# A nanobody against the ATP synthase epsilon subunit, mutation by mutation

The starting design is a 126-residue nanobody whose CDR2 and CDR3 loops lie against strands and neighbouring loops of its target, the F0F1 ATP synthase epsilon subunit from Entomoplasmataceae.

Target sequence: MGLKLRIVTPNGRFINDKVVDIVNIQSIDGDMGILEHSIPIVTALKIGVVTFREKDVTTYVHVHRGIMETDGELCTIITERLYLVDANKQRLETPHHLS

Starting design: DVQLVESGGGLVQAGGSLRVSCAASGRTFSIIRMGWFRQAPGKEREFVAAIYWSVGFTYYADSVKGRFTISRDSAKNTVYLQMNSLKPEDTAVYYCAANTKFSPDLPIRPEDYDYWGQGTQVTVSS

The predicted pose of the binder on its target:
Amino acid sequence: MGLKLRIVTPNGRFINDKVVDIVNIQSIDGDMGILEHSIPIVTALKIGVVTFREKDVTTYVHVHRGIMETDGELCTIITERLYLVDANKQRLETPHHLS
Amino acid sequence: DVQLVESGGGLVQAGGSLRVSCAASGRTFSIIRMGWFRQAPGKEREFVAAIYWSVGFTYYADSVKGRFTISRDSAKNTVYLQMNSLKPEDTAVYYCAANTKFSPDLPIRPEDYDYWGQGTQVTVSS
Repeated sequence: MGLKLRIVTPNGRFINDKVVDIVNIQSIDGDMGILEHSIPIVTALKIGVVTFREKDVTTYVHVHRGIMETDGELCTIITERLYLVDANKQRLETPHHLS
Repeated sequence: DVQLVESGGGLVQAGGSLRVSCAASGRTFSIIRMGWFRQAPGKEREFVAAIYWSVGFTYYADSVKGRFTISRDSAKNTVYLQMNSLKPEDTAVYYCAANTKFSPDLPIRPEDYDYWGQGTQVTVSS
């Protein structure tokens, strides 16, 4: 139940098919919220913050250039590099993968 | 169906430049991304570069970054690979590939591309 999120870098899958309620991206075509059962979309990411929410927990990920693809069941973000930030965009320690 | 035809291969001296082209025909509106792969004799097919058709996002293998540029001309349904500062190790058959399905991973895997050209030979002499 819910949208699956995959975030991939050259170093591997930072997030591997985590079930989330919504993924918010900053796209060259405008800001978007991706939900389960959305129409298929391919768009390029701006350098900026991607967020996702699981229940009451929101995670903020700063991403470099990248792309988002979704078929409405899996949202895949591919980026050259990333790091975690807090709600004030202050950088946090970033593990190799996030469970 | 999508058909891909490469052209522009040839013999060039080390340090030189060459541009290869890949013309796409058929259901080209279905293309999500196009890529270049290469294969030297006795080696596995190796990713070179990819471009996402609709948005122009590009991705390169580390071995070619800064030397190769992938681009597209959507009016001609053609993808180009500009290869500069060529080295003997760039010698290979260069294959154009297209993917018309969503891919769940980096654009580097040959198995994620569903259409392929016949290849064009690039030979770099020392």

Numbering runs sequentially along each chain. Every structure here is computed rather than measured, as is every judgement of whether binding rises, falls or holds.

The target's Glu69 is a hub, forming a salt bridge with the binder's Arg33 in CDR1 and hydrogen bonds with its Tyr52 and Ser103. In CDR2, Tyr52, Val55 and Phe57 provide packing, while Thr58 makes a backbone hydrogen bond to target Arg65. In CDR3, Phe102 and Leu106 provide packing, Pro104 makes a backbone hydrogen bond to target Arg6, and Asp105 pairs with target Arg13.

Mutations are in the binder. Each mutant is made from and compared with the working design, the best so far.

## Phe102Pro

Is the Phe102Pro mutant predicted to bind the target more strongly?

Result: No, it appears to bind far more weakly. The CDR3 phenylalanine rests on target Pro40, Val42, Glu69 and Thr70, and with proline no reliable complex emerges. Proline probably cannot cover this patch and may also distort the loop.

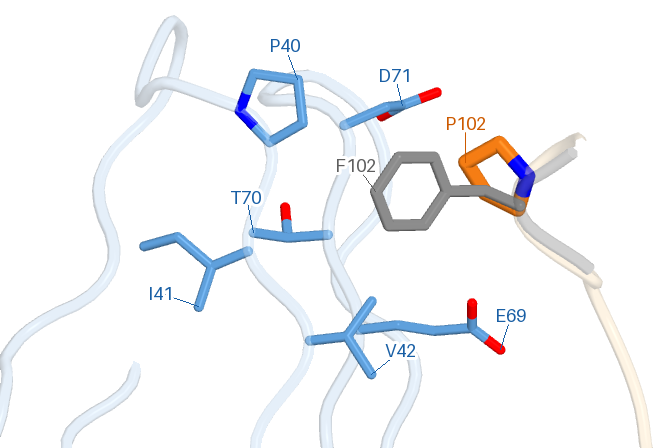
Phe102Pro beside target Pro40, Val42 and Glu69, with the old side chain gray, the new one orange and target residues blue. In every panel, a dashed line is a polar contact in that particular model; only those that persist from model to model count as bonds in the text.

## Tyr52Trp and Pro104Ala

If we introduce Tyr52Trp and Pro104Ala, should we expect the binder to improve?

Result: Yes, improvement is expected, and both mutations enter the working design. In CDR2, Trp52 keeps tyrosine's hydrogen bond to target Glu69 and packing on Ile67, and its larger ring reaches Ile78. In CDR3, Ala104 preserves the backbone bond to target Arg6. Binder Leu106 gains target Thr9, while binder Arg33 loses its salt bridge. Broader hydrophobic contact may help, but the two mutations cannot be credited separately.

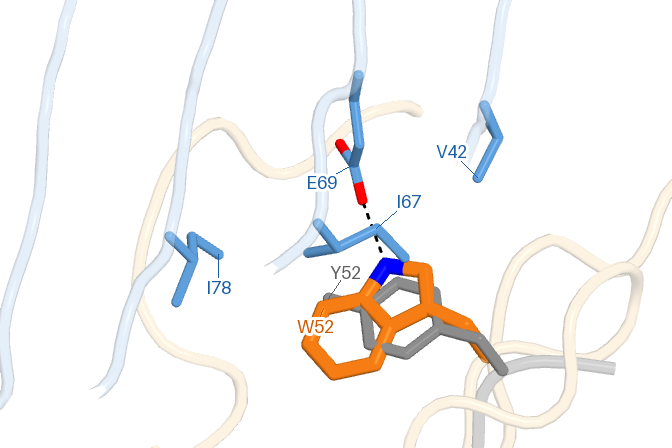
Tyr52Trp with target Ile67, Glu69 and Ile78.

## Tyr59Trp

Is the target predicted to be bound less tightly after Tyr59Trp?

Result: No, more tightly, and the mutation is carried forward. The CDR2 tyrosine only grazes target Pro10, whereas tryptophan lies against Pro10, Ile78, Thr79 and Glu80. Its double ring probably buries surface that tyrosine leaves exposed.

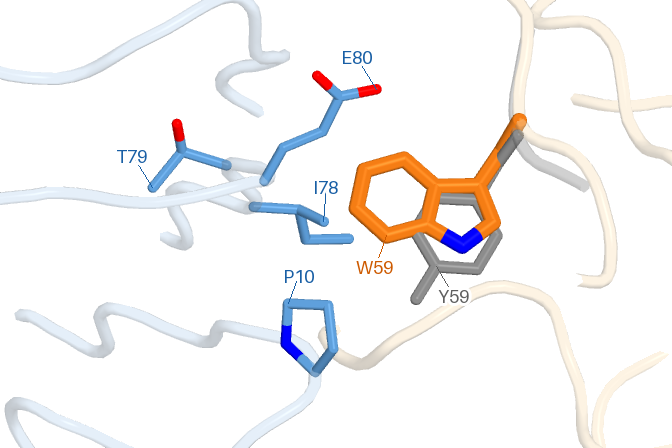
Tyr59Trp with target Pro10, Ile78, Thr79 and Glu80.

## Ile108Leu

If Ile108Leu goes into the binder, is the modelled complex more or less stable?

Result: Much less stable. Neither side chain at this CDR3 position makes lasting contact with the target. Binder Val55 loses its packing on target Ile28, but the contacts do not explain so large a decline.

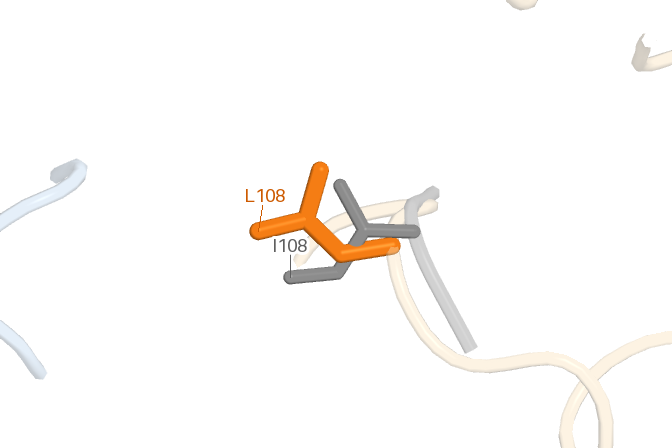
Ile108Leu, with no target residue close enough to draw.

## Phe57Leu and Trp59Ser

Is the mutant with Phe57Leu and Trp59Ser predicted to bind more strongly?

Result: No, it appears to bind far more weakly. Phe57 covers target Arg65, Gly66 and Ile67, and Trp59 covers Pro10 and Ile78 through Glu80. The mutant has no dependable binding pose, plausibly because both CDR2 rings give way to smaller side chains.

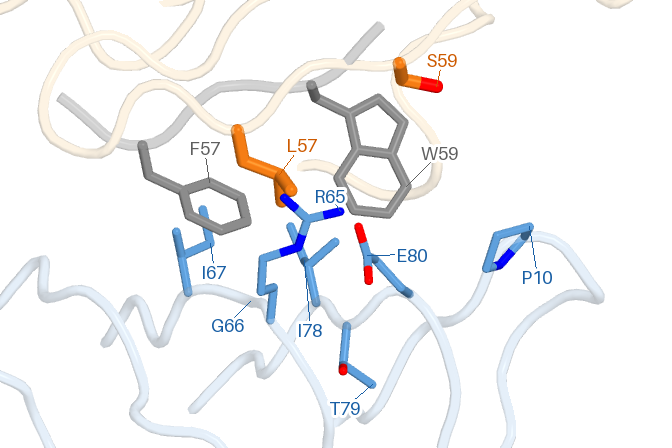
Phe57Leu and Trp59Ser with target Pro10, Arg65 to Ile67 and Ile78 to Glu80.

## Ile32Pro and Ser54Gly

With Ile32Pro and Ser54Gly, should we expect the binder to improve?

Result: No, expect a decline. Ile32 in CDR1 brushes target Val42 and Glu69, and Ser54 in CDR2 brushes Val42. Both light contacts fade, and binder Val55 leaves target Ile28. Since proline restricts a backbone and glycine loosens it, altered loop shape is a possible cause.

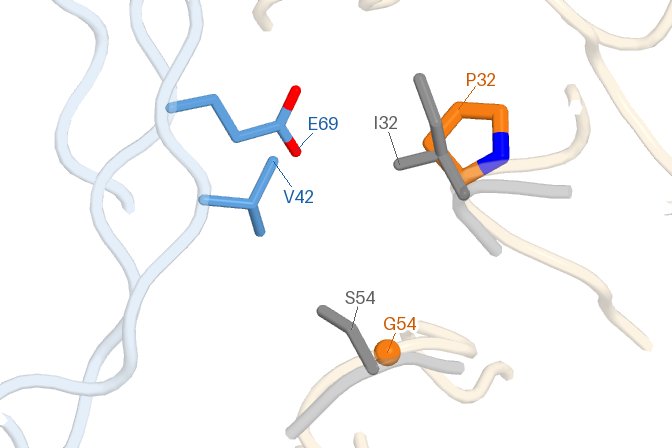
Ile32Pro and Ser54Gly near target Val42 and Glu69.

## Trp52Ile, Phe57Trp, Ser103Lys and Leu106Tyr

Is the target predicted to be bound less tightly after Trp52Ile, Phe57Trp, Ser103Lys and Leu106Tyr?

Result: Yes, far less tightly, with no trustworthy pose. Isoleucine cannot supply Trp52's hydrogen bond to target Glu69. The other mutations add bulk where Phe57 meets target Gly66, Ser103 skims Glu69, and Leu106 meets Val8 and Thr9. Any of these changes could contribute.

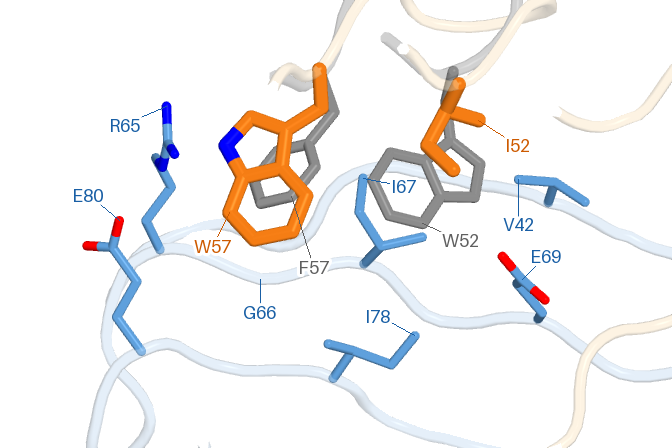
Phe57Trp and Trp52Ile with target Arg65 to Ile67, Glu69 and Ile78.

## Ser54Lys

If Ser54Lys goes into the binder, is the modelled complex more or less stable?

Result: About equally stable, so Ser54 stays. Serine's slight touch on target Val42 disappears, and lysine finds no steady partner, perhaps pointing into solvent. Binder Val55 again loses target Ile28, suggesting that this contact is dispensable.

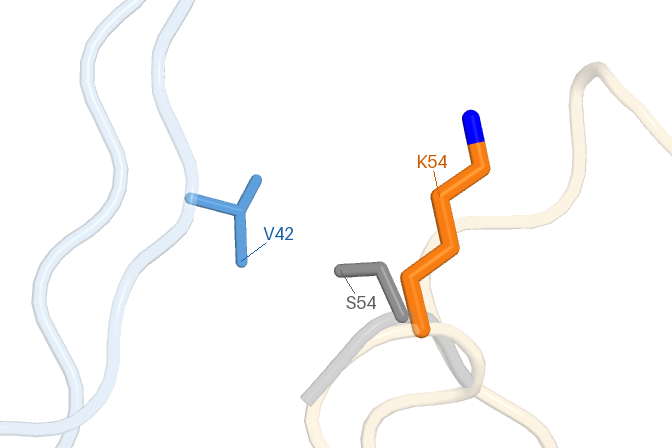
Ser54Lys near target Val42.

## Trp52Tyr, Phe57Ala, Thr58Gln and Leu106His

Is the mutant with Trp52Tyr, Phe57Ala, Thr58Gln and Leu106His predicted to bind more strongly?

Result: No, it appears to bind far more weakly and cannot be placed with confidence. Tyr52 is compatible with the starting pose, and Thr58 bonds to target Arg65 through the backbone. The likelier causes are therefore the missing Phe57 ring over target Gly66 and Ile67, or a polar histidine facing target Val8.

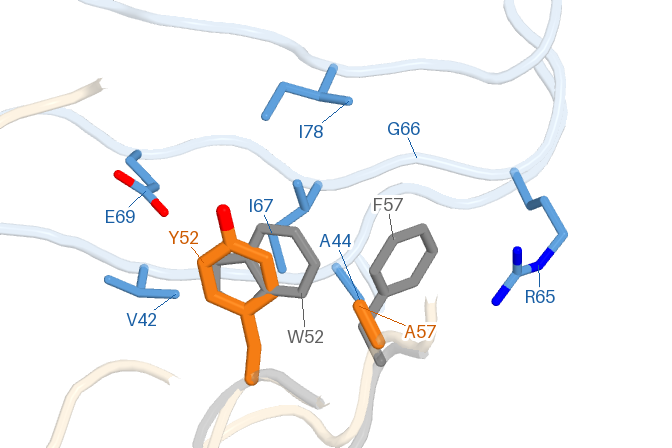
Trp52Tyr and Phe57Ala, overlaid on the working design's pose, with target Arg65 to Ile67, Glu69 and Ile78.

## Ser103Ala, Ala104Gly, Ile108Leu and Arg109Asn

If we introduce Ser103Ala, Ala104Gly, Ile108Leu and Arg109Asn, should we expect the binder to improve?

Result: Yes, improvement is expected, and all these CDR3 mutations join the working design. Gly104 keeps the backbone hydrogen bond to target Arg6 and adds one to Glu69. Ala103 lightly touches both, where serine touched only Glu69. Positions 108 and 109 still make no steady contact, and binder Val55 loses target Ile28.

Glycine's flexibility may let the loop settle closer, although no mutation is isolated here. Ile108Leu, very costly alone, is tolerated in this company.

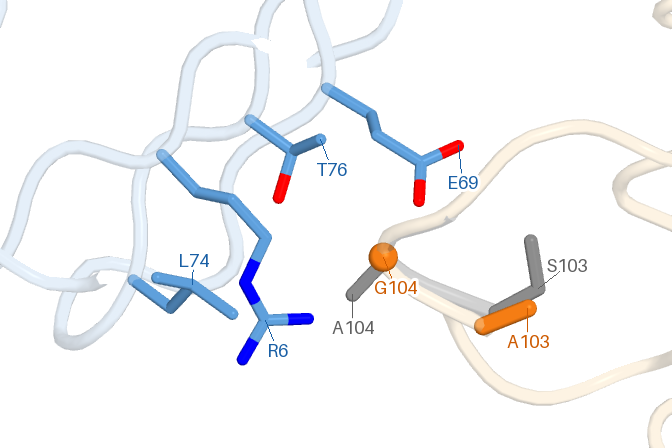
Ala104Gly and Ser103Ala with target Arg6 and Glu69.

## Phe102Arg

Is the target predicted to be bound less tightly after Phe102Arg?

Result: Yes, less tightly. Arginine forms a salt bridge with target Asp71 and lies along Glu69 and Leu74, but gives up phenylalanine's packing on Pro40, Val42 and Thr70. Binder Gly104 also loses its bond to target Glu69. As with proline, the missing ring seems to matter, and a charge pair does not make up for it.

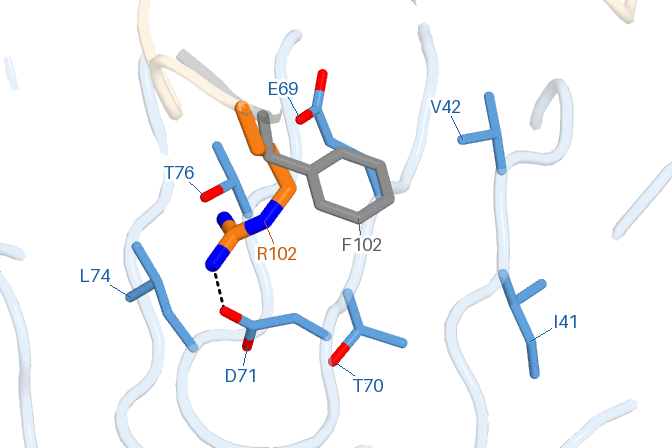
Phe102Arg with target Val42, Glu69, Thr70, Asp71 and Leu74.

## Ile32Arg, Trp52Ile, Gly104Asp and Asp105Ser

If Ile32Arg, Trp52Ile, Gly104Asp and Asp105Ser go into the binder, is the modelled complex more or less stable?

Result: Much less stable, with no credible pose. Ile32, Trp52 and Gly104 all adjoin target Glu69, so the mutations change charge and hydrogen bonding around that hub together. Ser105 also cannot form aspartate's salt bridge with target Arg13. This mutant does not separate the effects.

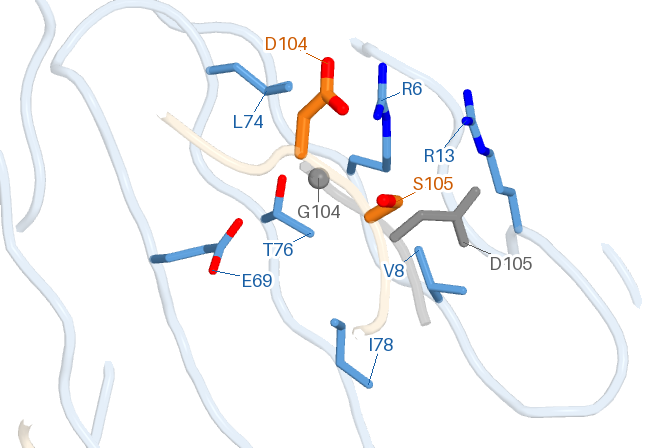
Gly104Asp and Asp105Ser, overlaid on the working design's pose, with target Arg6, Arg13 and Glu69.

## Ser54Gly, Trp59Leu, Gly104Lys and Leu106Tyr

Is the mutant with Ser54Gly, Trp59Leu, Gly104Lys and Leu106Tyr predicted to bind more strongly?

Result: No, it appears to bind more weakly. Leu59 keeps only Glu80 of tryptophan's target patch, while Tyr106 spreads from target Val8 onto Thr9, Pro10 and Ile78. Lys104 makes backbone bonds to target Arg6 and Arg13, leaving binder Ala103 to bond with Glu69, and Gly54 no longer touches target Val42. The added contacts may not repay the loss of Trp59.

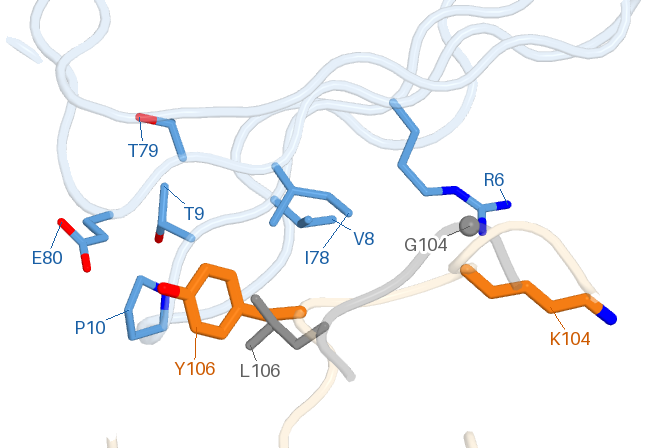
Leu106Tyr and Gly104Lys with target Arg6, Val8 to Pro10 and Ile78.

## Leu106Tyr

With Leu106Tyr alone, should we expect the binder to improve?

Result: No, expect a steep decline. Leucine sits against target Val8, and tyrosine yields no reliable complex. In the previous mutant it reaches target Pro10 and Ile78, which Trp59 covers in the working design, so the two rings may compete for space.

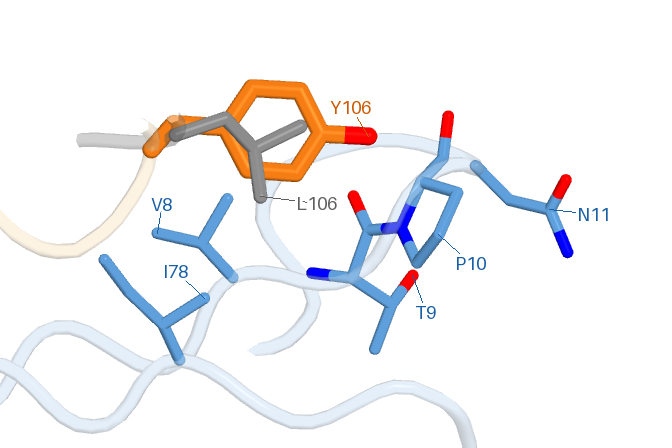
Leu106Tyr, overlaid on the working design's pose, with target Val8 to Asn11 and Ile78.

## Thr58Asp

Is the target predicted to be bound less tightly after Thr58Asp?

Result: No, about equally tightly, and Thr58 remains. Aspartate keeps the CDR2 backbone bond to target Arg65 and adds a salt bridge with it. The pairing may barely repay the cost of drawing both charges away from water.

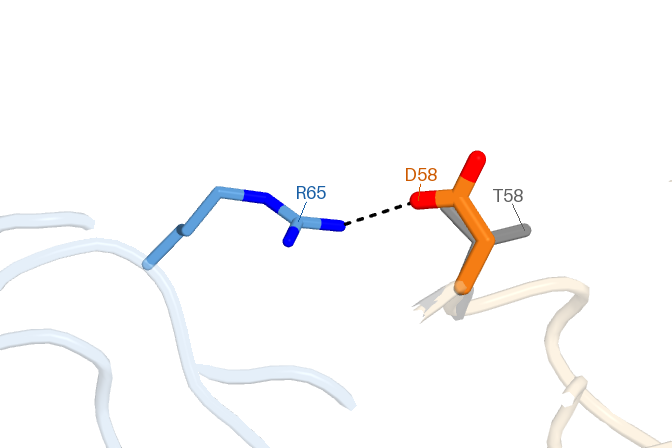
Thr58Asp with target Arg65.

## Asp105Ser

If only Asp105Ser goes into the binder, is the modelled complex more or less stable?

Result: About equally stable, and Asp105 is retained. Serine trades the salt bridge with target Arg13 for faint contact with Thr76 and Ile78. That bridge therefore seems to contribute little.

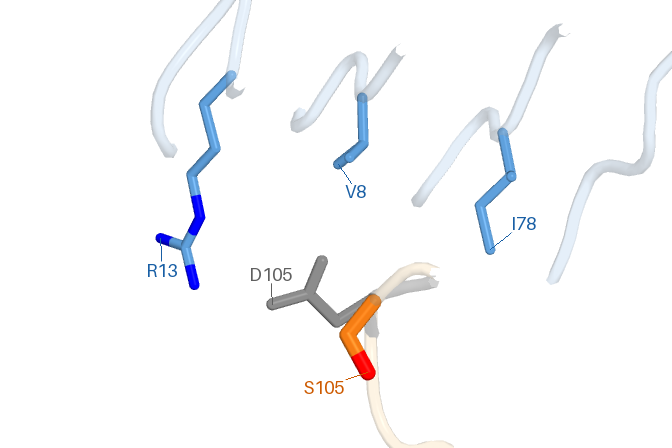
Asp105Ser with target Val8, Arg13 and Ile78.

## Val55Met and Ala103Val

Is the mutant with Val55Met and Ala103Val predicted to bind more strongly?

Result: No, it appears to bind more weakly. Val55 in CDR2 rests on target Val42, and methionine extends to Ile28, Thr43, Ala44 and Ile67 as well. Val103 makes a backbone bond to target Glu69, which alanine merely grazes. These richer contacts do not explain the decline, though added bulk could strain either loop.

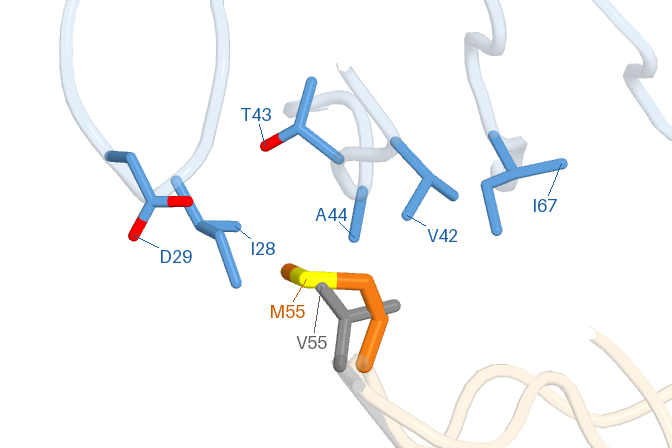
Val55Met with target Ile28, Val42 to Ala44 and Ile67.

## Gly104Asp

If we introduce Gly104Asp alone, should we expect the binder to improve?

Result: No, expect a large decline. Glycine makes backbone bonds to target Arg6 and Glu69, and with aspartate no convincing pose remains. Proline, alanine and lysine each keep the Arg6 bond in other designs, so repulsion from Glu69 is a likelier cause than size alone.

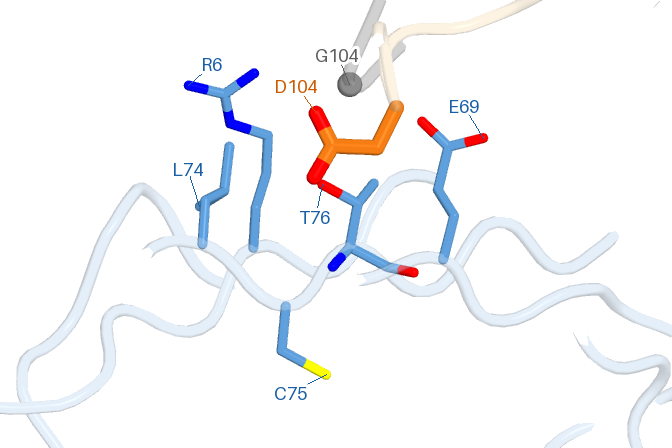
Gly104Asp, overlaid on the working design's pose, with target Arg6, Glu69 and Leu74 to Thr76.

## Phe57His and Leu106Phe

Is the target predicted to be bound less tightly after Phe57His and Leu106Phe?

Result: Yes, far less tightly, and the pose is uncertain. Histidine brings a more polar ring to the position covering target Arg65 to Ile67. Phenylalanine, replacing leucine on target Val8, may crowd binder Trp59 as tyrosine seems to. Either could be responsible.

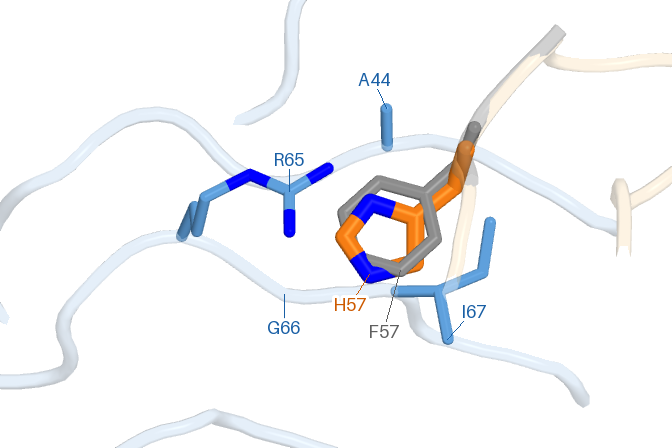
Phe57His, overlaid on the working design's pose, with target Ala44 and Arg65 to Ile67.

## The final design

The best design overall carries Tyr52Trp, Tyr59Trp, Ser103Ala, Pro104Gly (by way of alanine), Ile108Leu and Arg109Asn. It is predicted to bind far better than the starting design, and its interface is modelled with confidence.

Final design: DVQLVESGGGLVQAGGSLRVSCAASGRTFSIIRMGWFRQAPGKEREFVAAIWWSVGFTWYADSVKGRFTISRDSAKNTVYLQMNSLKPEDTAVYYCAANTKFAGDLPLNPEDYDYWGQGTQVTVSS

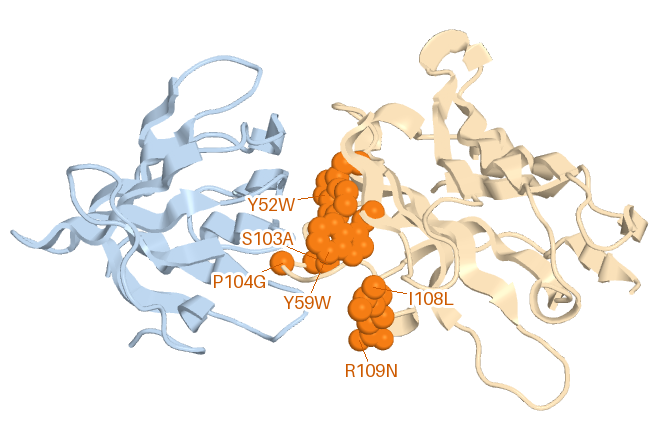
The final complex, with the target pale blue, the binder pale orange and side chains that differ from the start as orange spheres.

## What does this target want from a binder?

The predictions favor aromatic side chains over the target's nonpolar patches. Binder Trp59 on target Pro10 and Ile78 through Glu80, and binder Phe102 around target Pro40 and Val42, have the clearest support from single mutations. Trp52 packs on target Ile67 and Ile78 while hydrogen bonding to Glu69, and Phe57 covers target Arg65 to Ile67, although both are changed only in combinations.

They also favor compact side chains between these rings: binder Val55 on target Val42, Leu106 on target Val8, and Ala103 and Gly104 where the CDR3 backbone meets target Arg6 and Glu69. Adding a salt bridge to target Arg65 or removing the one to Arg13 makes little predicted difference.

The predictions argue against removing the binder's interface rings, placing aspartate at 104, or putting an aromatic residue at 106 alongside Trp59. Even a conservative change away from the target, as at 108, can be costly, and extra contacts alone do not ensure stronger predicted binding.